Nanobody variants against a Mesorhizobium VbhA domain protein

The surface that the binder covered was made of helices and adjoining loops, with hydrophobic patches among charged side chains. It belonged to an antitoxin VbhA domain-containing protein from Mesorhizobium, and the sequence used may be one domain of that protein. The binder was a 126-residue nanobody. All structures and binding outcomes here were computed predictions, not laboratory measurements.

Target sequence: MMGKQLQQRYMRVTDEKSSFLRDVCKTLRREYGYPAGSEQAMGIANEILALFESGLTDEESLLDAYRRGKV

Starting nanobody: QVQLVESGGGLVQAGDSLRLSCAASGRTFSLVDMGWFRQALGKEREFVAVISASGGSTYYTDSVKGRFTISRDNAKNTVYLQMNSLKPEDTAVYYCARENLYETDDDDIASFYAYWGQGTQVTVSS

Here is the predicted structure of the unmutated complex.
């Protein structure tokens, strides 16, 4: 509760690209059941950044590519 | 591998200016926020400034607003902190930090940053 309020007040500076990528990482972390702040959550972030840099720029493509690598 | 190297610190007098630089490695620099933090002797690390991935948005702690300016050059993988009107209270080790796009329930905004430099000392004499 308090962490979410502070995060909102921190007001992660507005950037549609990074906000979008954070949402993708959050979706995958929750889908696979990884704790917030875990090494597995960091691994998702690293892989999603690499996929985005490789040319996958929409949510469905990123989610599908990550899921295929896990399955 | 992400590596962050700060430079530009030094000993200056109150009222002087300094410009800190942070050279980052890695291919995804332009996709993530960058921040500056500082730690004075005997105190906890505190947030100073953050800049968005594109450089379009910034946010500062109240004690440095109007005096410090964060900026970035994505072509050079570098983030800067221009520090004007320095005060003895600004004396600290200054750290560059890079976010990692994951969430935490921790109250500390530093927890959003996964990679840190070694720091550069800024000393402001009265």
């Amino acid at each position: 509760m308090m962490g979410k309020q502070l995060q909102q007040r921190y007001m992660r500076v507005t950037d549609e690209k990074s906000s979008f990528l954070r949402d993708v990482c959050k979706t995958l972390r929750r889908e696979y059941g990884y704790p917030a702040g875990s090494e597995q959550a960091m691994g998702i972030a690293n892989e999603i950044l690499a996929l985005f840099e490789s040319g996958l720029t929409d949510e469905e493509s990123l989610l599908d590519a990550y899921r295929r690598g896990k399955v | 591998q992400v590596q962050l190297v700060e430079s530009g610190g030094g000993l200056v007098q109150a009222g002087d200016s300094l410009r800190l630089s942070c050279a980052a490695s890695g291919r995804t620099f332009s996709l993530v926020d960058m921040g500056w933090f500082r730690q004075a002797l005997g105190k906890e690390r505190e947030f100073v400034a953050v800049i968005s991935a594109s450089g379009g948005s910034t946010y500062y702690t109240d004690s440095v607003k109007g005096r410090f300016t964060i900026s970035r050059d994505n072509a050079k993988n570098t983030v800067y902190l221009q520090m004007n009107s320095l005060k003895p209270e600004d004396t600290a080790v200054y750290y560059c930090a890079r976010e990692n796009l994951y969430e935490t329930d921790d109250d500390d905004i530093a927890s959003f940053y996964a990679y840190w430099g070694q720091g550069t000392q800024v000393t402001v004499s009265s």

Numbering is sequential along each chain, not by an antibody scheme. Each variant made replacements in the running best, initially the starting nanobody.

S52M and E99Q in the binder, compared with the running best, produced looser predicted binding. In CDR2, S52 had rested against target V13, while E99 in CDR3 had formed a salt bridge with target R22. The variant could not be placed reliably. Added bulk at 52 or the lost charge at 99 may have been responsible.

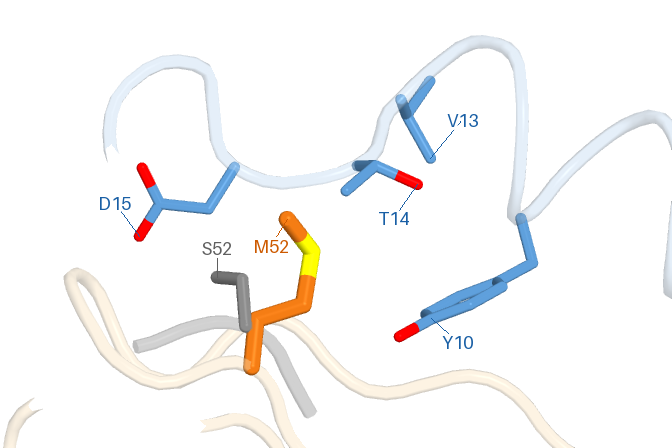
S52M near target Y10, V13, T14 and D15, with the old side chain gray, the new one orange and target residues blue. Only one of the repeated predictions is pictured each time, with dashes for its possible hydrogen bonds; the discussion ignores those that don't recur across predictions.

Per the model, T28S, I109P and F112H together probably left affinity about the same. In CDR1, S28 kept the contact with target L49 and added a hydrogen bond to target E53. Binder positions 109 and 112 moved from target Y10 to target M11 and R12, respectively. The set was not carried forward.

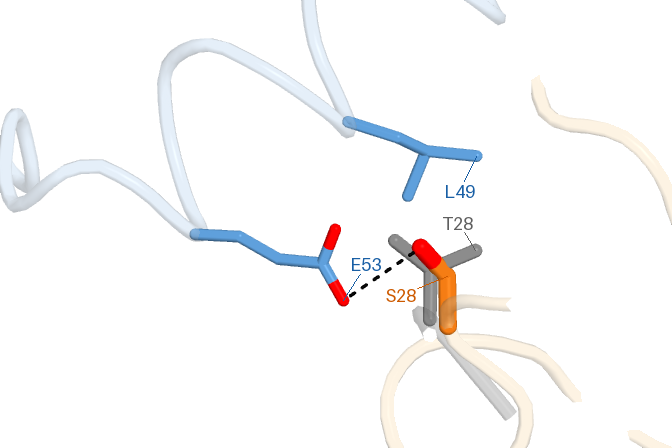
T28S beside target L49 and E53.

Set against the running best, the S52E and L101Y variant was predicted to bind more weakly, and its pose was uncertain. S52 had touched target V13, and L101 in CDR3 had lain against target L21, R22 and L49. Either larger side chain might have crowded its site.

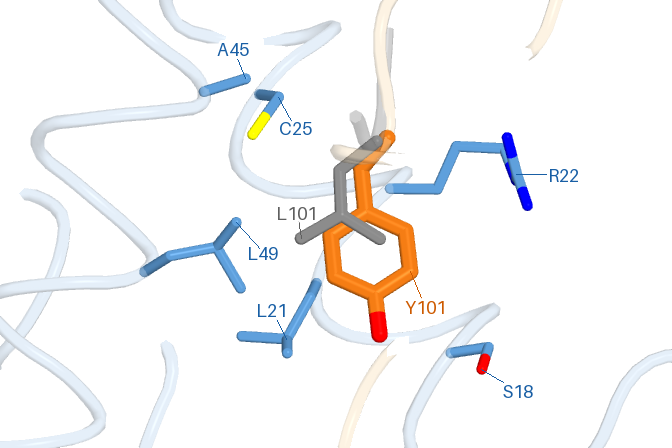
L101Y among target L21, R22, C25 and L49.

L31E with I51M amounted to a downgrade in modelled binding, with no dependable pose. L31 in CDR1 had packed against target K17, L49 and F52, whereas I51 only grazed target V13. A charge in that largely hydrophobic patch seemed the likelier cause.

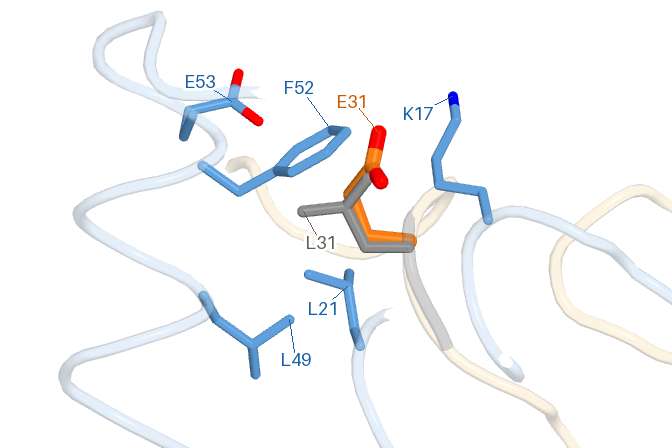
L31E, laid onto the earlier design's pose, near target K17, L49 and F52.

With T28S and D33N, the binder ranked above the running best in predicted binding. S28 stayed on target L49 and hydrogen-bonded to target E53 through both side chain and backbone. In CDR1, position 33 traded its salt bridge with target R22 for hydrogen bonds to target Y10 and T14, plausibly helped by an amide's ability to both donate and accept them. This variant became the running best.

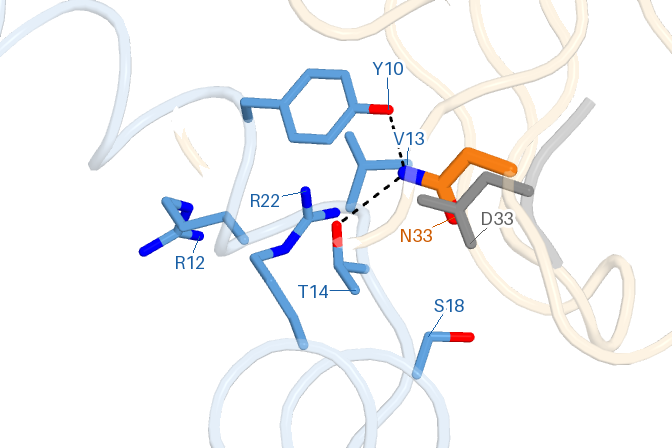
D33N with target Y10, T14, S18 and R22.

For N100G with I109D, both in CDR3, the computed verdict was unfavorable. Position 100 was marginal to the interface before and after. I109 had packed against target L6 and Y10, but aspartate, poorly suited to such packing, found no stable partner. The binder shifted, and its N33 lost contact with target Y10.

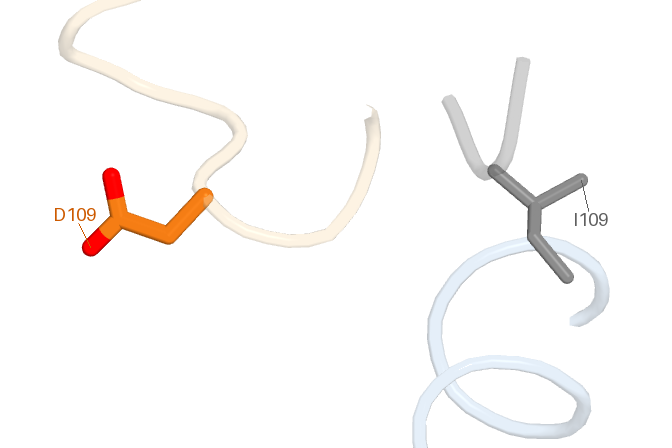
I109D, with the old binder laid onto the new pose and no target residue close enough to draw.

S52P and Y115W produced much looser predicted binding than the running best, and no trustworthy pose. S52 had touched target V13 and hydrogen-bonded to target D15, while Y115 in CDR3 only brushed target M42 and N46. Proline removed the hydroxyl and may have distorted CDR2, though the bulky tryptophan could also have contributed.

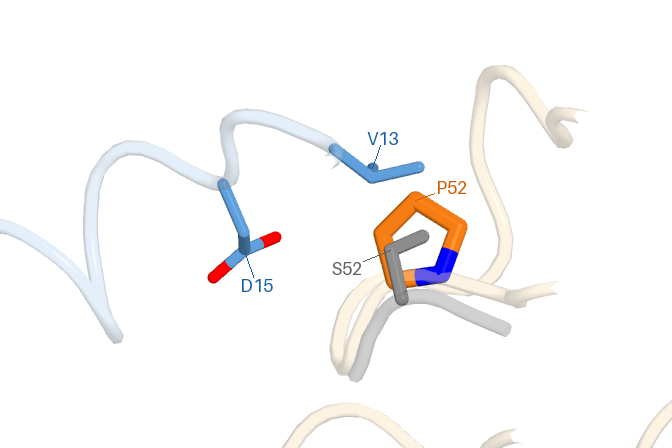
S52P beside target V13 and D15.

According to the model, R27N, E99L and I109F probably lowered affinity sharply. R27 in CDR1 had been peripheral, E99 had bonded to target Y10 and R22, and I109 had leaned on target L6 and Y10. The new contacts could not be established, but leucine could not have preserved the salt bridge to target R22.

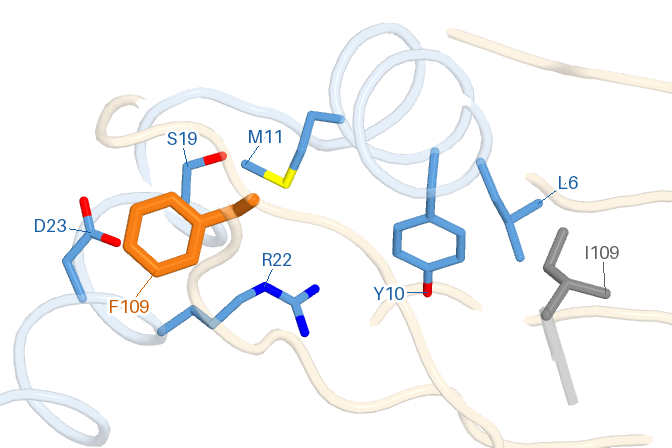
I109F, laid onto the earlier design's pose, near target L6, Y10, M11 and R22.

The L101E and Y102L variant, versus the running best, was expected to bind far more weakly and had no clear placement. L101 had sat against target L21, C25 and L49, and Y102 had covered target G37, A41 and M42. Burying an acid and removing a broad ring presumably suited this nonpolar surface poorly.

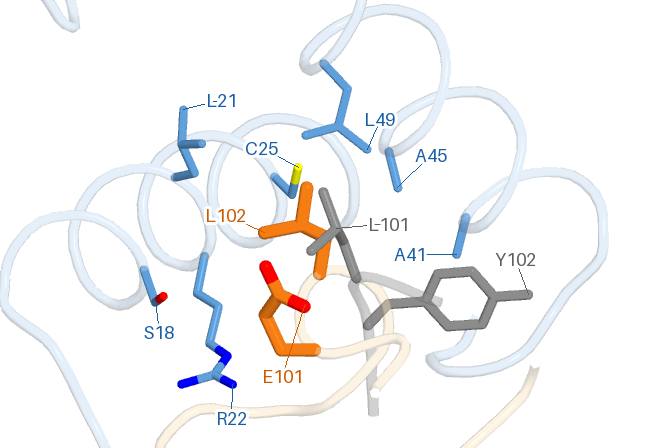
L101E and Y102L near target L21, C25, A41 and L49.

S52A with S57E, both in CDR2, counted as a predicted downgrade. A52 touched target V13 and D15 but lacked serine's hydrogen bond to the latter. E57 kept target V13 and gained a bond to the backbone of target T14. The pose shifted, however, breaking the bonds from binder L31 to target S18 and binder N33 to target Y10, which may have outweighed the gains.

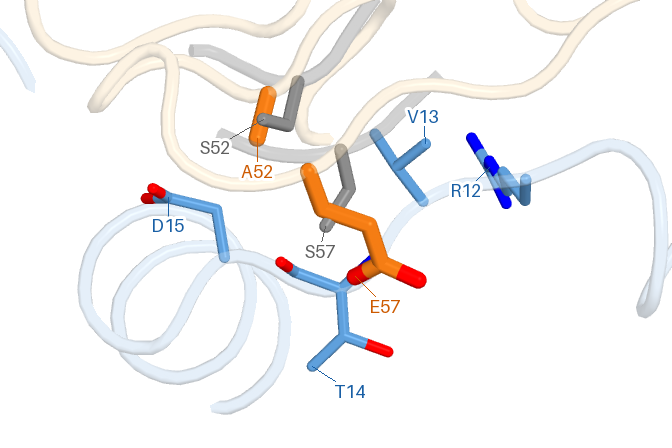
S52A and S57E along target R12, V13, T14 and D15.

With V32F and I109P, the model ranked the binder above the running best. V32 in CDR1 had hardly reached target S18, whereas the larger F32 packed against target L49, a reasonable hydrophobic match. Position 109 left target L6 and Y10 for target M11, which framework F47 also met in the shifted pose. I109P had appeared in a neutral set earlier, but neither replacement was tested alone. Both were carried forward.

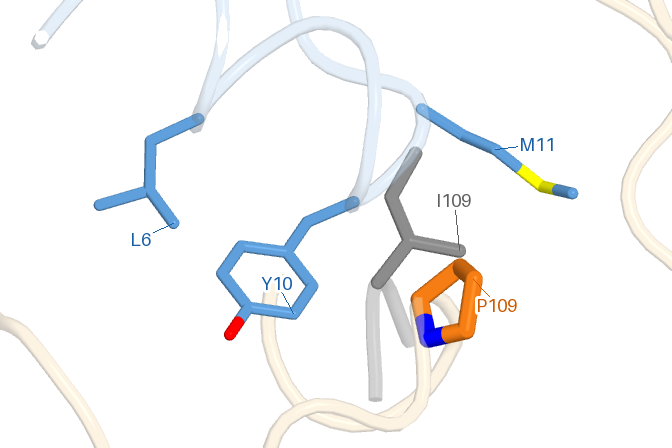
I109P near target L6, Y10 and M11.

For E99I with L101F, the predicted verdict was strongly unfavorable, and no reliable pose emerged. E99 had formed salt bridges with target R12 and R22, and L101 had fitted against target S18 and L21. The result again suggested a preference for an acid at 99 and leucine at 101, without separating the two.

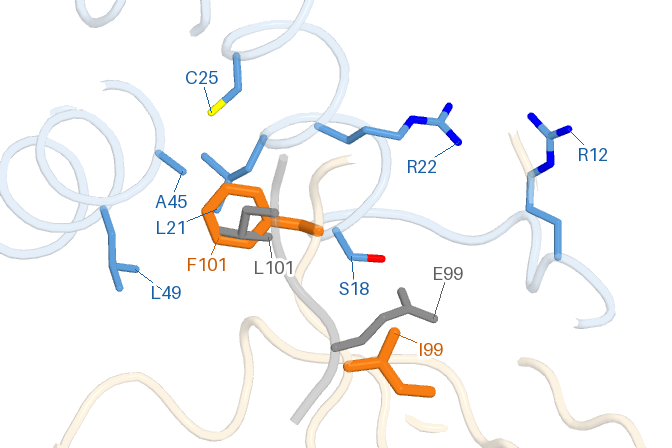
E99I and L101F with target R12, S18, L21 and R22.

Y102A, D107R and Y115P, all in CDR3, gave looser modelled binding than the running best. Y102 had spanned target G37, A41, M42 and A45, of which alanine retained only M42. Neither R107 nor P115 held a steady contact. The binder shifted, and its F47 and Y59 left target M11, so lost packing was a plausible cause.

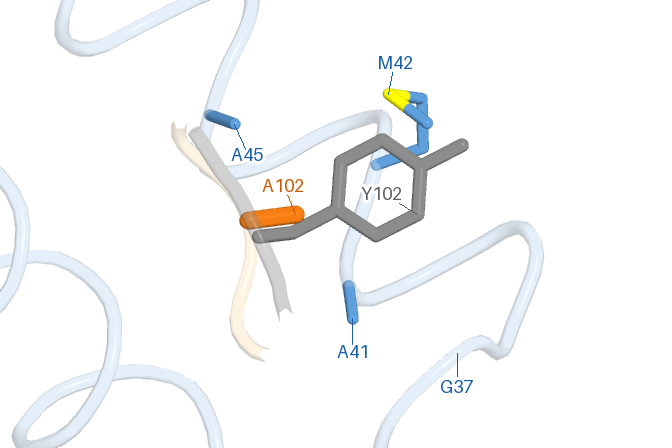
Y102A against target G37, A41, M42 and A45.

Per the model, I51M, T58F and N100D probably reduced affinity greatly. CDR2 positions 51 and 58 still only skimmed target V13, and position 100 kept its backbone hydrogen bond to target R22. Binder V50 lost contact with target R12, but the contacts did not explain so large a drop.

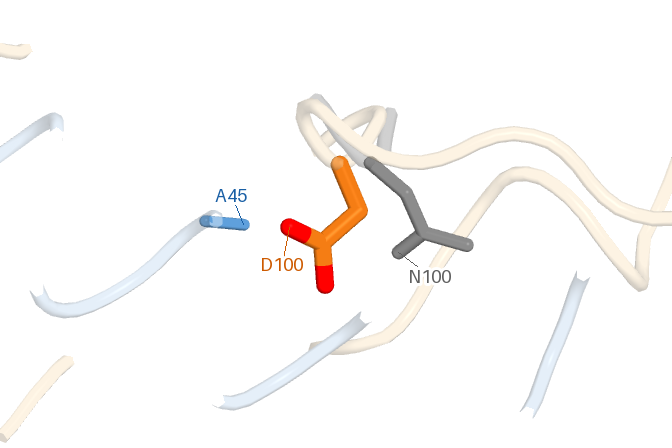
N100D near target A45.

Next to the running best, the Y59F and L101H variant was predicted to bind more weakly. Position 59 in CDR2 let go of target M11. Where L101 had touched target S18 and L21, histidine met target L21, A45 and L49 and bonded to the A45 backbone. The pose moved and binder Y102 lost target G37 and A41, perhaps cancelling that local gain.

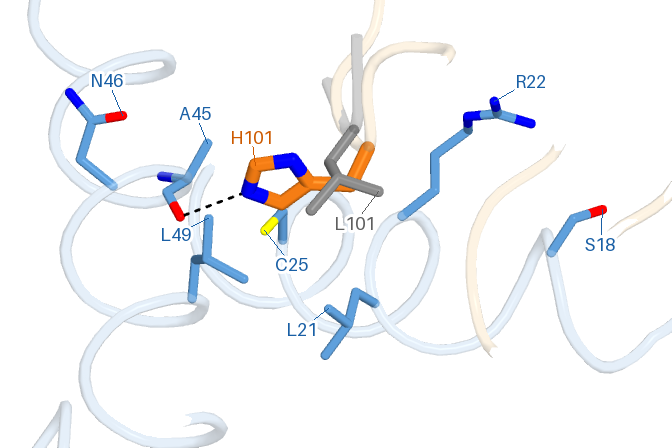
L101H among target S18, L21, A45 and L49.

S52G, A53G and F112H represented an upgrade in predicted binding. G52 only brushed target V13 and D15, where serine had packed, but G53 exchanged packing on target D15 for backbone hydrogen bonds to target D15 and S18. The glycines may have let CDR2 settle closer. H112 kept phenylalanine's contact with target R12, and binder N33 gained a bond to target S18. All three replacements were kept.

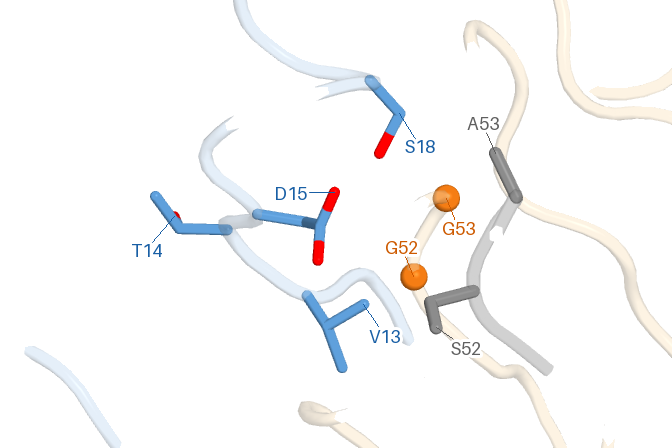
S52G and A53G beside target V13, T14, D15 and S18.

That variant was the overall best, carrying T28S, V32F, D33N, S52G, A53G, I109P and F112H. It ranked far above the start in predicted binding, with moderate confidence in its modelled interface.

Final sequence: QVQLVESGGGLVQAGDSLRLSCAASGRSFSLFNMGWFRQALGKEREFVAVIGGSGGSTYYTDSVKGRFTISRDNAKNTVYLQMNSLKPEDTAVYYCARENLYETDDDDPASHYAYWGQGTQVTVSS

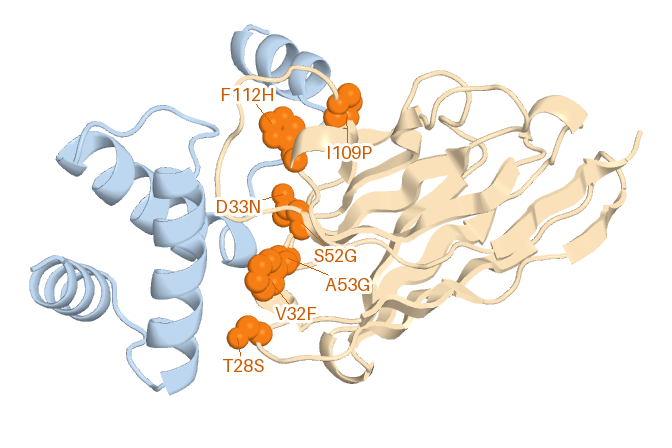
The whole final complex, with the target pale blue, the binder pale orange and side chains that differ from the start as orange spheres.

Because replacements always came in groups, the preferences at single positions remained inferences. On the target's helices, the predictions favored hydrophobic cover: binder L31 on target L21 and F52, F32 on target L49, L101 on target L21, and the Y102 ring across target A41, M42 and A45. They also favored an acid at binder position 99, paired with target R12 and R22, and a small hydroxyl side chain at 28 for target E53. Around the target's loop, they preferred a neutral amide at binder position 33, glycines at 52 and 53 near target D15 and S18, and F47, Y59 and P109 gathered on target M11. Variants were predicted to fare worse when they removed the charge at 99, put acids at hydrophobic positions 31, 101 or 109, placed bulk or proline at 52, introduced a ring at 101, or took the ring from 102.